Nanobody mutations against a P27 family phage terminase small subunit

The target, a P27 family phage terminase small subunit from Eubacteriales: MNYTKMKKYKELKKSLLQQLEESKNNTTYFIDLVEAYMQLWIICQKLNDDINERGVQIMYQNGQNQWGYKKNDSVNELAKTNAQMLKILTQLNIKANILEKVEEEDDEL

The starting nanobody: QVQLQESGGGLVQAGGSLRLSCAASGSISPAYVVGWYRQAPGKQREFVAISSLVFINYAGSVKGRFTISRDNAKNTVYLQMNSLEPEDTAVYYCNVQTETGGYWGQGTQVTVSA

Here is the predicted structure of the unmutated complex.
């Protein structure tokens, strides 16, 4: 799937770039940070797809006649990816609650 | 160290609604992955709803009927469950996944009678 064609991808990237222009921070360095954020955003979508495909617990062989369950690593990787994304937003001087506030307003419509 | 306490479970007739709450002992960062999971007797634990920084994901069996939300100012995660079916009967667990570890509540029983 090409995540860069998603409406939400395009709108998010546009919003971030517009905020750089409004803050007069639309330099190459900060534009590259937005690109990095968008790559991590794509990783989040891929991790979500994996959770949908494999669930959150995965059965594995733990010996010749032993079976166990382990946590799908995608859930942990999602949390690590989100932490990096939040660090980028901080560097861009963009508050994470602004992003969540837009999502909440859409839900209220 | 995050401690989680679920509440709001109980017995309800099919077609009814319940709202589960999960109170966290500390701040819930927007970067934390929060979720609701459930486990019926004799079955594996499955995800019900997961909320991350950039998406909300629902299990197919509950999409359109359940809504996860969070109130970070109150350090609380919610699960609104509508149009409940007997197949939704399970123990429901709240989870908070941080960069360094995952935390679980003790669970709350939801029983949906025909």

The site is mostly helical. At the start, the binder's CDR1 and CDR3 lie along target residues V75 to L86, CDR2 reaches across to target C44, N48 and N52, and the framework meets target V56 and Q57. Numbering is sequential along each chain, and residues are the binder's unless marked as the target's. None of these nanobodies has been made or assayed, so all structures and outcomes are computed. Each variant is compared with the baseline, the best design so far.

1. What does V54→L + F55→Y + Y58→M + Q97→V do to the starting design? Result: The predicted effect is positive, and this becomes the baseline. In a shifted pose, Y55 keeps the ring's packing against target C44, N48 and L78 and adds hydrogen bonds to target Q45. L54 and M58 pair their backbones with target V102 and E104, while V97 gives up a hydrogen bond to target N76 but still touches it. No single mutation can be credited.

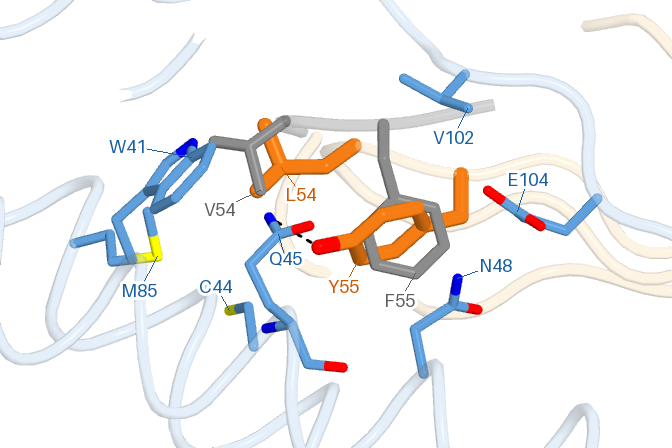
F55→Y and V54→L near target C44, Q45 and V102, with old side chains gray, new ones orange and target residues blue. In every panel, a dashed line is a polar contact in that particular model; the description keeps to bonds found in a majority of the models.

2. How does S52→I fare? Result: The modelled interaction gets much weaker. S52 rests against target L78 and has a backbone hydrogen bond with target K101, whereas the variant cannot be placed reliably. A branched, nonpolar side chain may fit poorly where a small polar one sits.

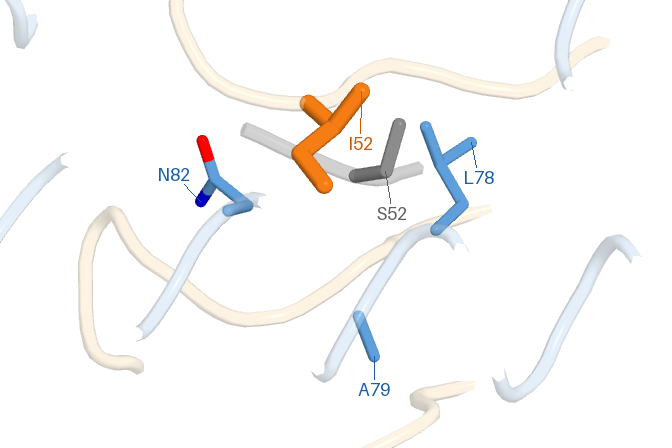
S52→I beside target L78, A79 and N82.

3. What follows from S29→G? Result: The variant is expected to be a weaker binder. A glancing contact with target L86 disappears, and A31 loses that residue too, although N95 and V97 reach target K71. Glycine may loosen CDR1.

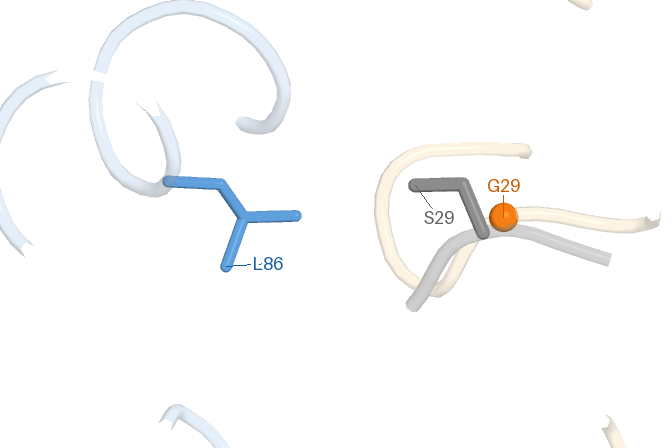
S29→G beside target L86.

4. What about A31→S + I50→L + Y55→S + I56→L? Result: The predicted effect is negative. The pose moves, and S55 offers a hydrogen bond to target N48 in place of tyrosine's broad packing. L56 loses the backbone pairing with target V102 and E104, L50 leaves target V56, and S31 keeps alanine's contacts. The missing ring and pairing are plausible causes.

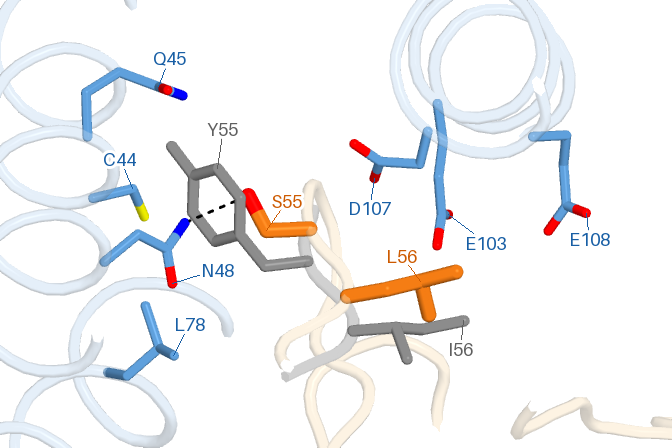
Y55→S and I56→L with target Q45, N48, L78 and E103.

5. How does P30→N + S52→D + L54→F + Y55→L compare? Result: A much weaker binder is expected. The original residues touch target C44, Q45, L78 and L86, among others, but no dependable pose emerges for their replacements. Burying aspartate's charge near target L78 is one possible cost.

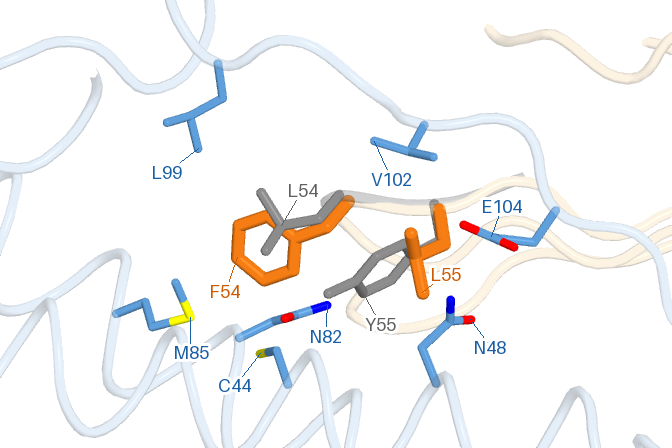
Y55→L and L54→F, overlaid on the baseline pose, near target C44, N48 and L99.

6. Does N95→M matter? Result: The predicted effect is strongly negative. Neither side chain at this CDR3 position holds a lasting contact with the target, so the contacts leave the loss unexplained.

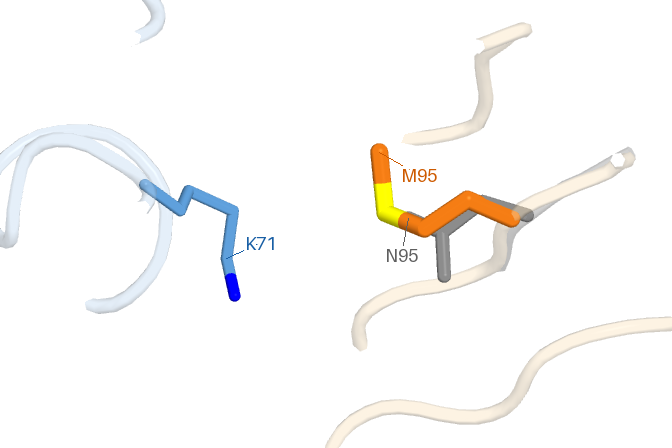
N95→M near target K71.

7. What does S29→T do? Result: The modelled interaction gets much weaker. Serine only grazes target L86, and with threonine the pose is uncertain. So light a contact explains little, but since glycine also loses, CDR1's shape may depend on serine here.

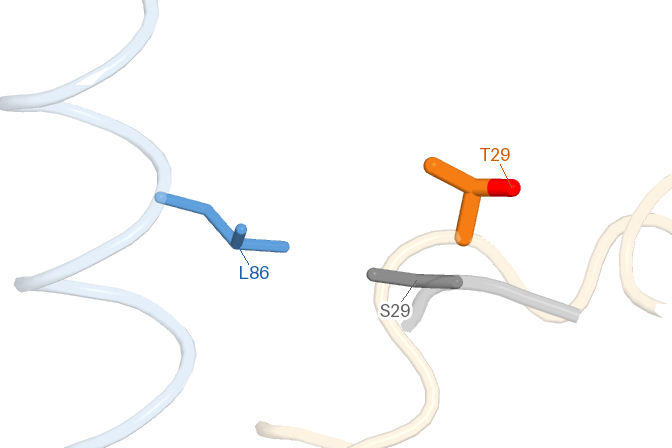
S29→T, overlaid on the baseline pose, beside target L86.

8. What comes of Y32→D + L54→V + I56→T + V97→E? Result: This is expected to be a much weaker binder. E97 gains a salt bridge to target K71 in an altered pose, but positions 54 and 56 lose their backbone pairing with the target, and R45 and F47 lose their backbone hydrogen bonds with target Q57. These losses may outweigh the new charge pair. Position 32 has no stable contact either way.

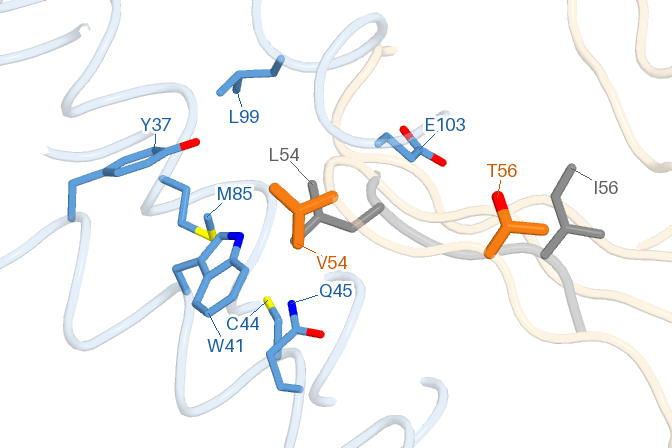
L54→V and I56→T among target W41, C44, M85 and E103.

9. How does A31→L + V33→A + L53→R + L54→V fare? Result: The predicted effect is strongly negative, with no trustworthy pose. In the baseline, A31 and V33 lie against the target helix from V75 to L86, and L53 touches target M85, L86 and L99. Crowding at 31, a gap at 33 or a charge among nonpolar neighbors at 53 could each contribute.

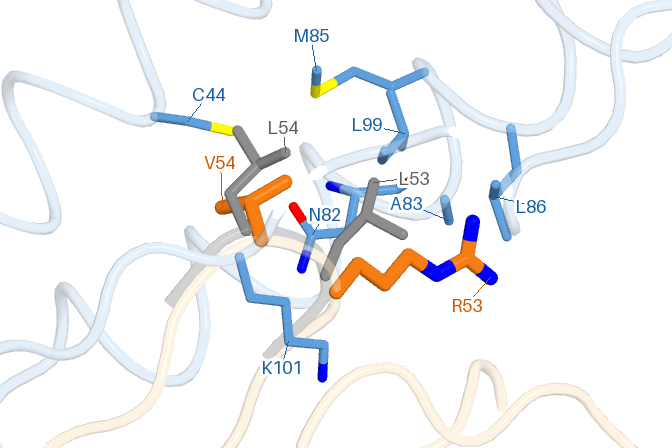
L54→V and L53→R, overlaid on the baseline pose, near target C44, M85, L86 and L99.

10. What happens with S52→A + Y55→F + M58→Y + V97→Q? Result: The modelled interaction gets far weaker. The binder shifts, A52 loses target L78, F55 retains only target N48, and Y58 lacks the backbone bond to target E104. Q97 hydrogen-bonds to target K71 and N76, but R45 again lets go of target Q57.

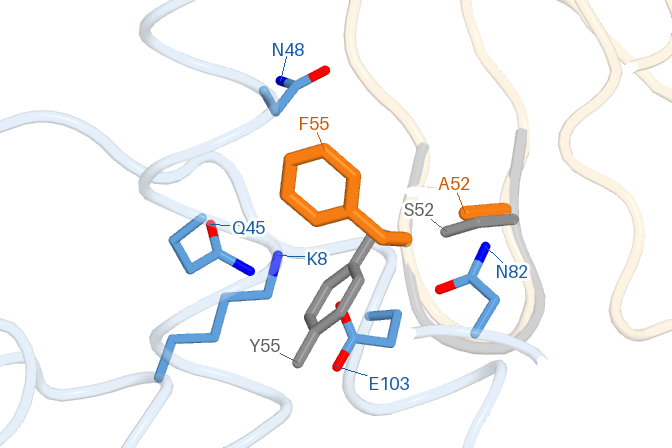
Y55→F and S52→A near target Q45, N48 and N82, with the old binder overlaid on the new pose.

11. What is the effect of L53→W? Result: The variant is expected to be a stronger binder and becomes the baseline. Tryptophan keeps leucine's contacts with target N82, M85, L86 and L99 and extends to target L89 and A96. Its larger ring probably covers this mostly nonpolar patch better, even though P30 and A31 lose target L86.

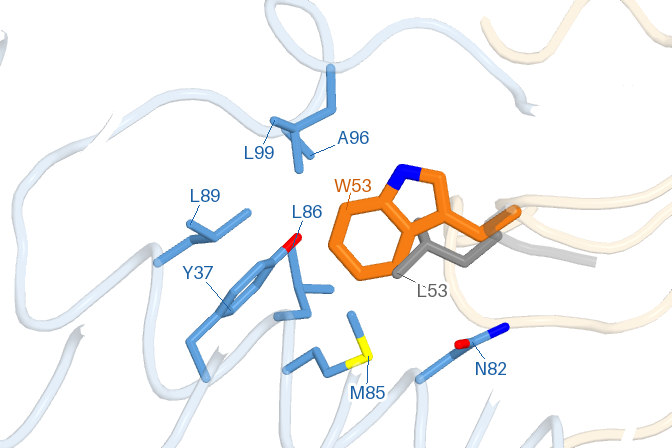
L53→W among target M85, L86, L89, A96 and L99.

12. How does L54→V + Y55→L + V97→Q + E99→D compare? Result: The predicted effect is strongly negative. D99 loses the salt bridge to target K87 and the hydrogen bond to target Q84, perhaps because aspartate is shorter. With the pose displaced, hydrogen bonds also vanish from position 55 to target Q45, from 54 to target V102, and from the framework to target Q57. Q97 regains its bond to target N76.

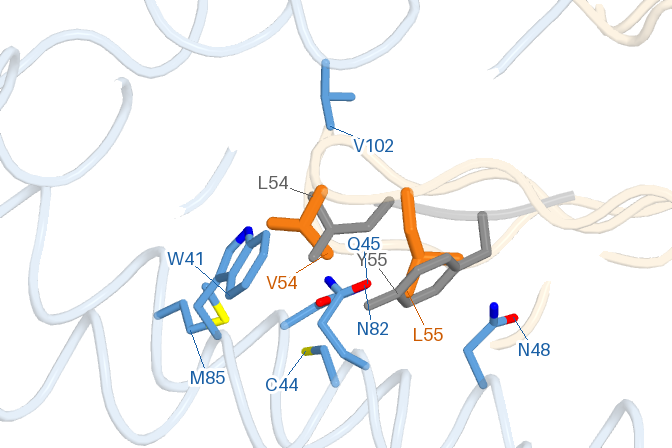
Y55→L and L54→V near target C44, Q45, M85 and V102.

13. What about A31→G + V33→I + Y55→F + E99→T? Result: The modelled interaction gets weaker. F55 packs as tyrosine does but lacks its hydrogen bonds, and neutral T99 touches only target K80. G31 adds a backbone bond with target N82 and I33 reaches target L78, apparently too little to offset the lost polar contacts.

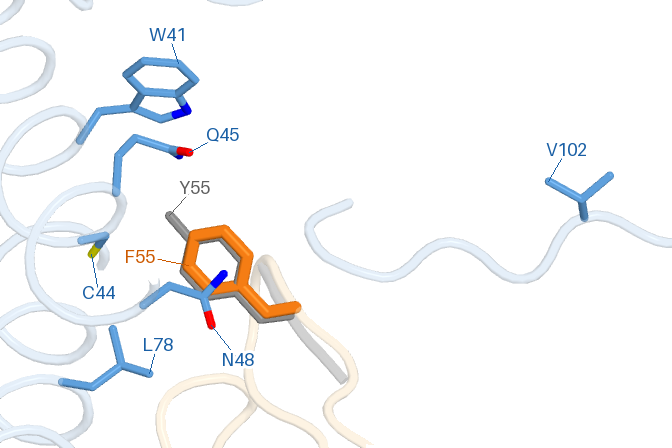
Y55→F among target C44, Q45, N48 and L78.

14. What follows from S51→Q + W53→M + L54→E + Y55→F? Result: The modelled interaction gets stronger, making this the baseline. In a new pose, E54 forms a salt bridge with target K8, F55 settles against target N48, I51, N52 and L78, and A31 and S52 hydrogen-bond to target N82. Meanwhile Q51 loses serine's bond to target K101, and M53 keeps only target N82. The rearrangement seems to repay the lost tryptophan packing, though no mutation is isolated.

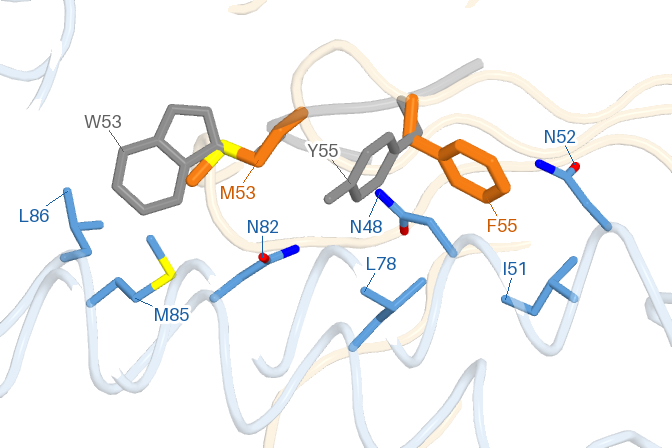
Y55→F and W53→M with target N48, I51, L78 and N82.

15. What does S29→A + V33→I + I50→T + S52→N do? Result: A much weaker binder is expected, and its placement is unresolved. In the baseline, V33 touches target L78 and A79, I50 covers target I51 and V56, and S52 bonds to target N82. Added polarity at 50 or bulk at 52 may hurt, as may replacing S29.

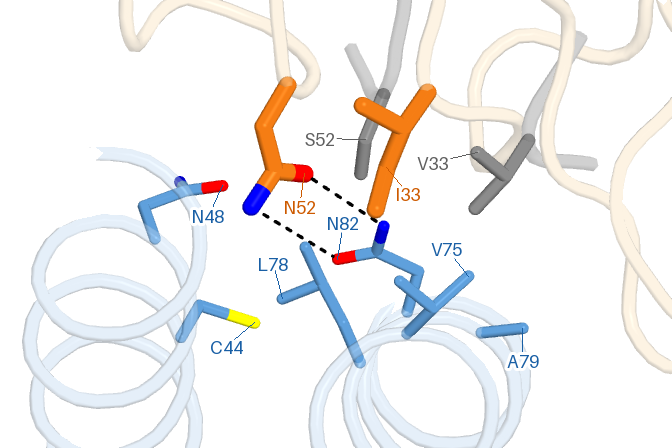
V33→I and S52→N near target L78, A79 and N82.

16. How does S29→Q + I50→L + F55→M + E99→G fare? Result: The predicted effect is strongly negative. As the pose changes, L50 moves from target I51 and V56 to target V75, and M55 touches only target C44 and N48. G99 has no side chain to reach target Q84 or K87, and the framework releases target Q57. Any of these losses could contribute.

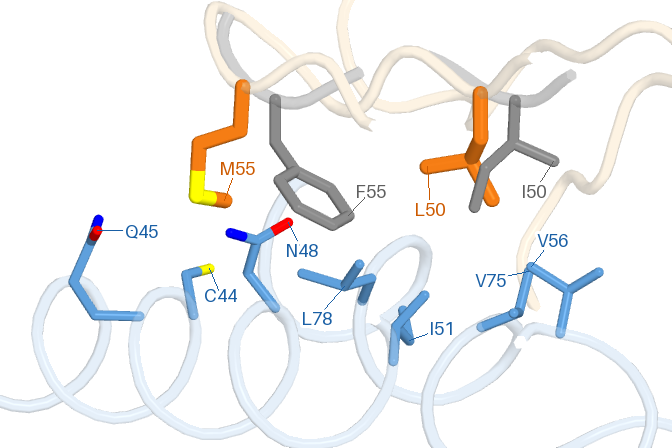
F55→M and I50→L near target N48, I51, V56 and V75.

The best design overall is variant 14, expected to be a much stronger binder than the start, from which it differs by S51→Q + L53→M + V54→E + Y58→M + Q97→V.

Its sequence: QVQLQESGGGLVQAGGSLRLSCAASGSISPAYVVGWYRQAPGKQREFVAIQSMEFINMAGSVKGRFTISRDNAKNTVYLQMNSLEPEDTAVYYCNVVTETGGYWGQGTQVTVSA

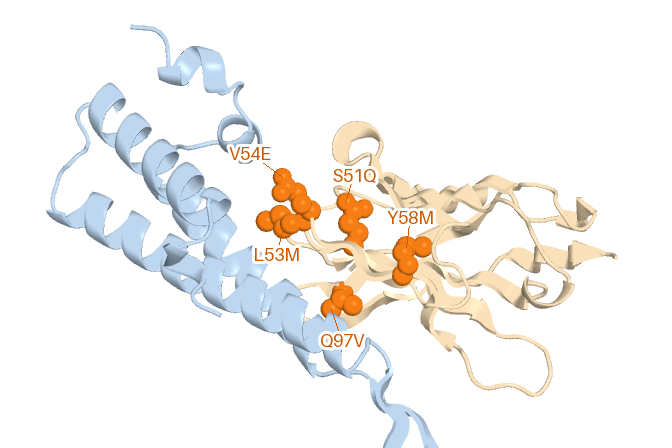
The whole final complex, with the target pale blue, the binder pale orange and side chains that differ from the start as orange spheres.

The predictions favor a nonpolar center, with V33 and V97 against target A79, Y37, F47 and I50 around target V56, and an aromatic ring at 55 against target N48 and L78. Polar anchors surround it: A31's backbone and S52 with target N82, N57 with target N52, E99 with target Q84 and K87, and the backbone bonds of R45 and F47 with target Q57. The preference at 53 and 54 appears to depend on pose, with tryptophan and leucine suiting one arrangement, and methionine and a glutamate facing target K8 suiting the best.

The predictions disfavor glycine or threonine at 29, isoleucine at 52 and methionine at 95, each tried alone. Less certainly, because the mutations come in groups, they disfavor shortening E99, replacing V33, I50 or V97, and removing the ring at 55. Every variant seen to lose the bond between R45 and target Q57 is expected to bind much more weakly.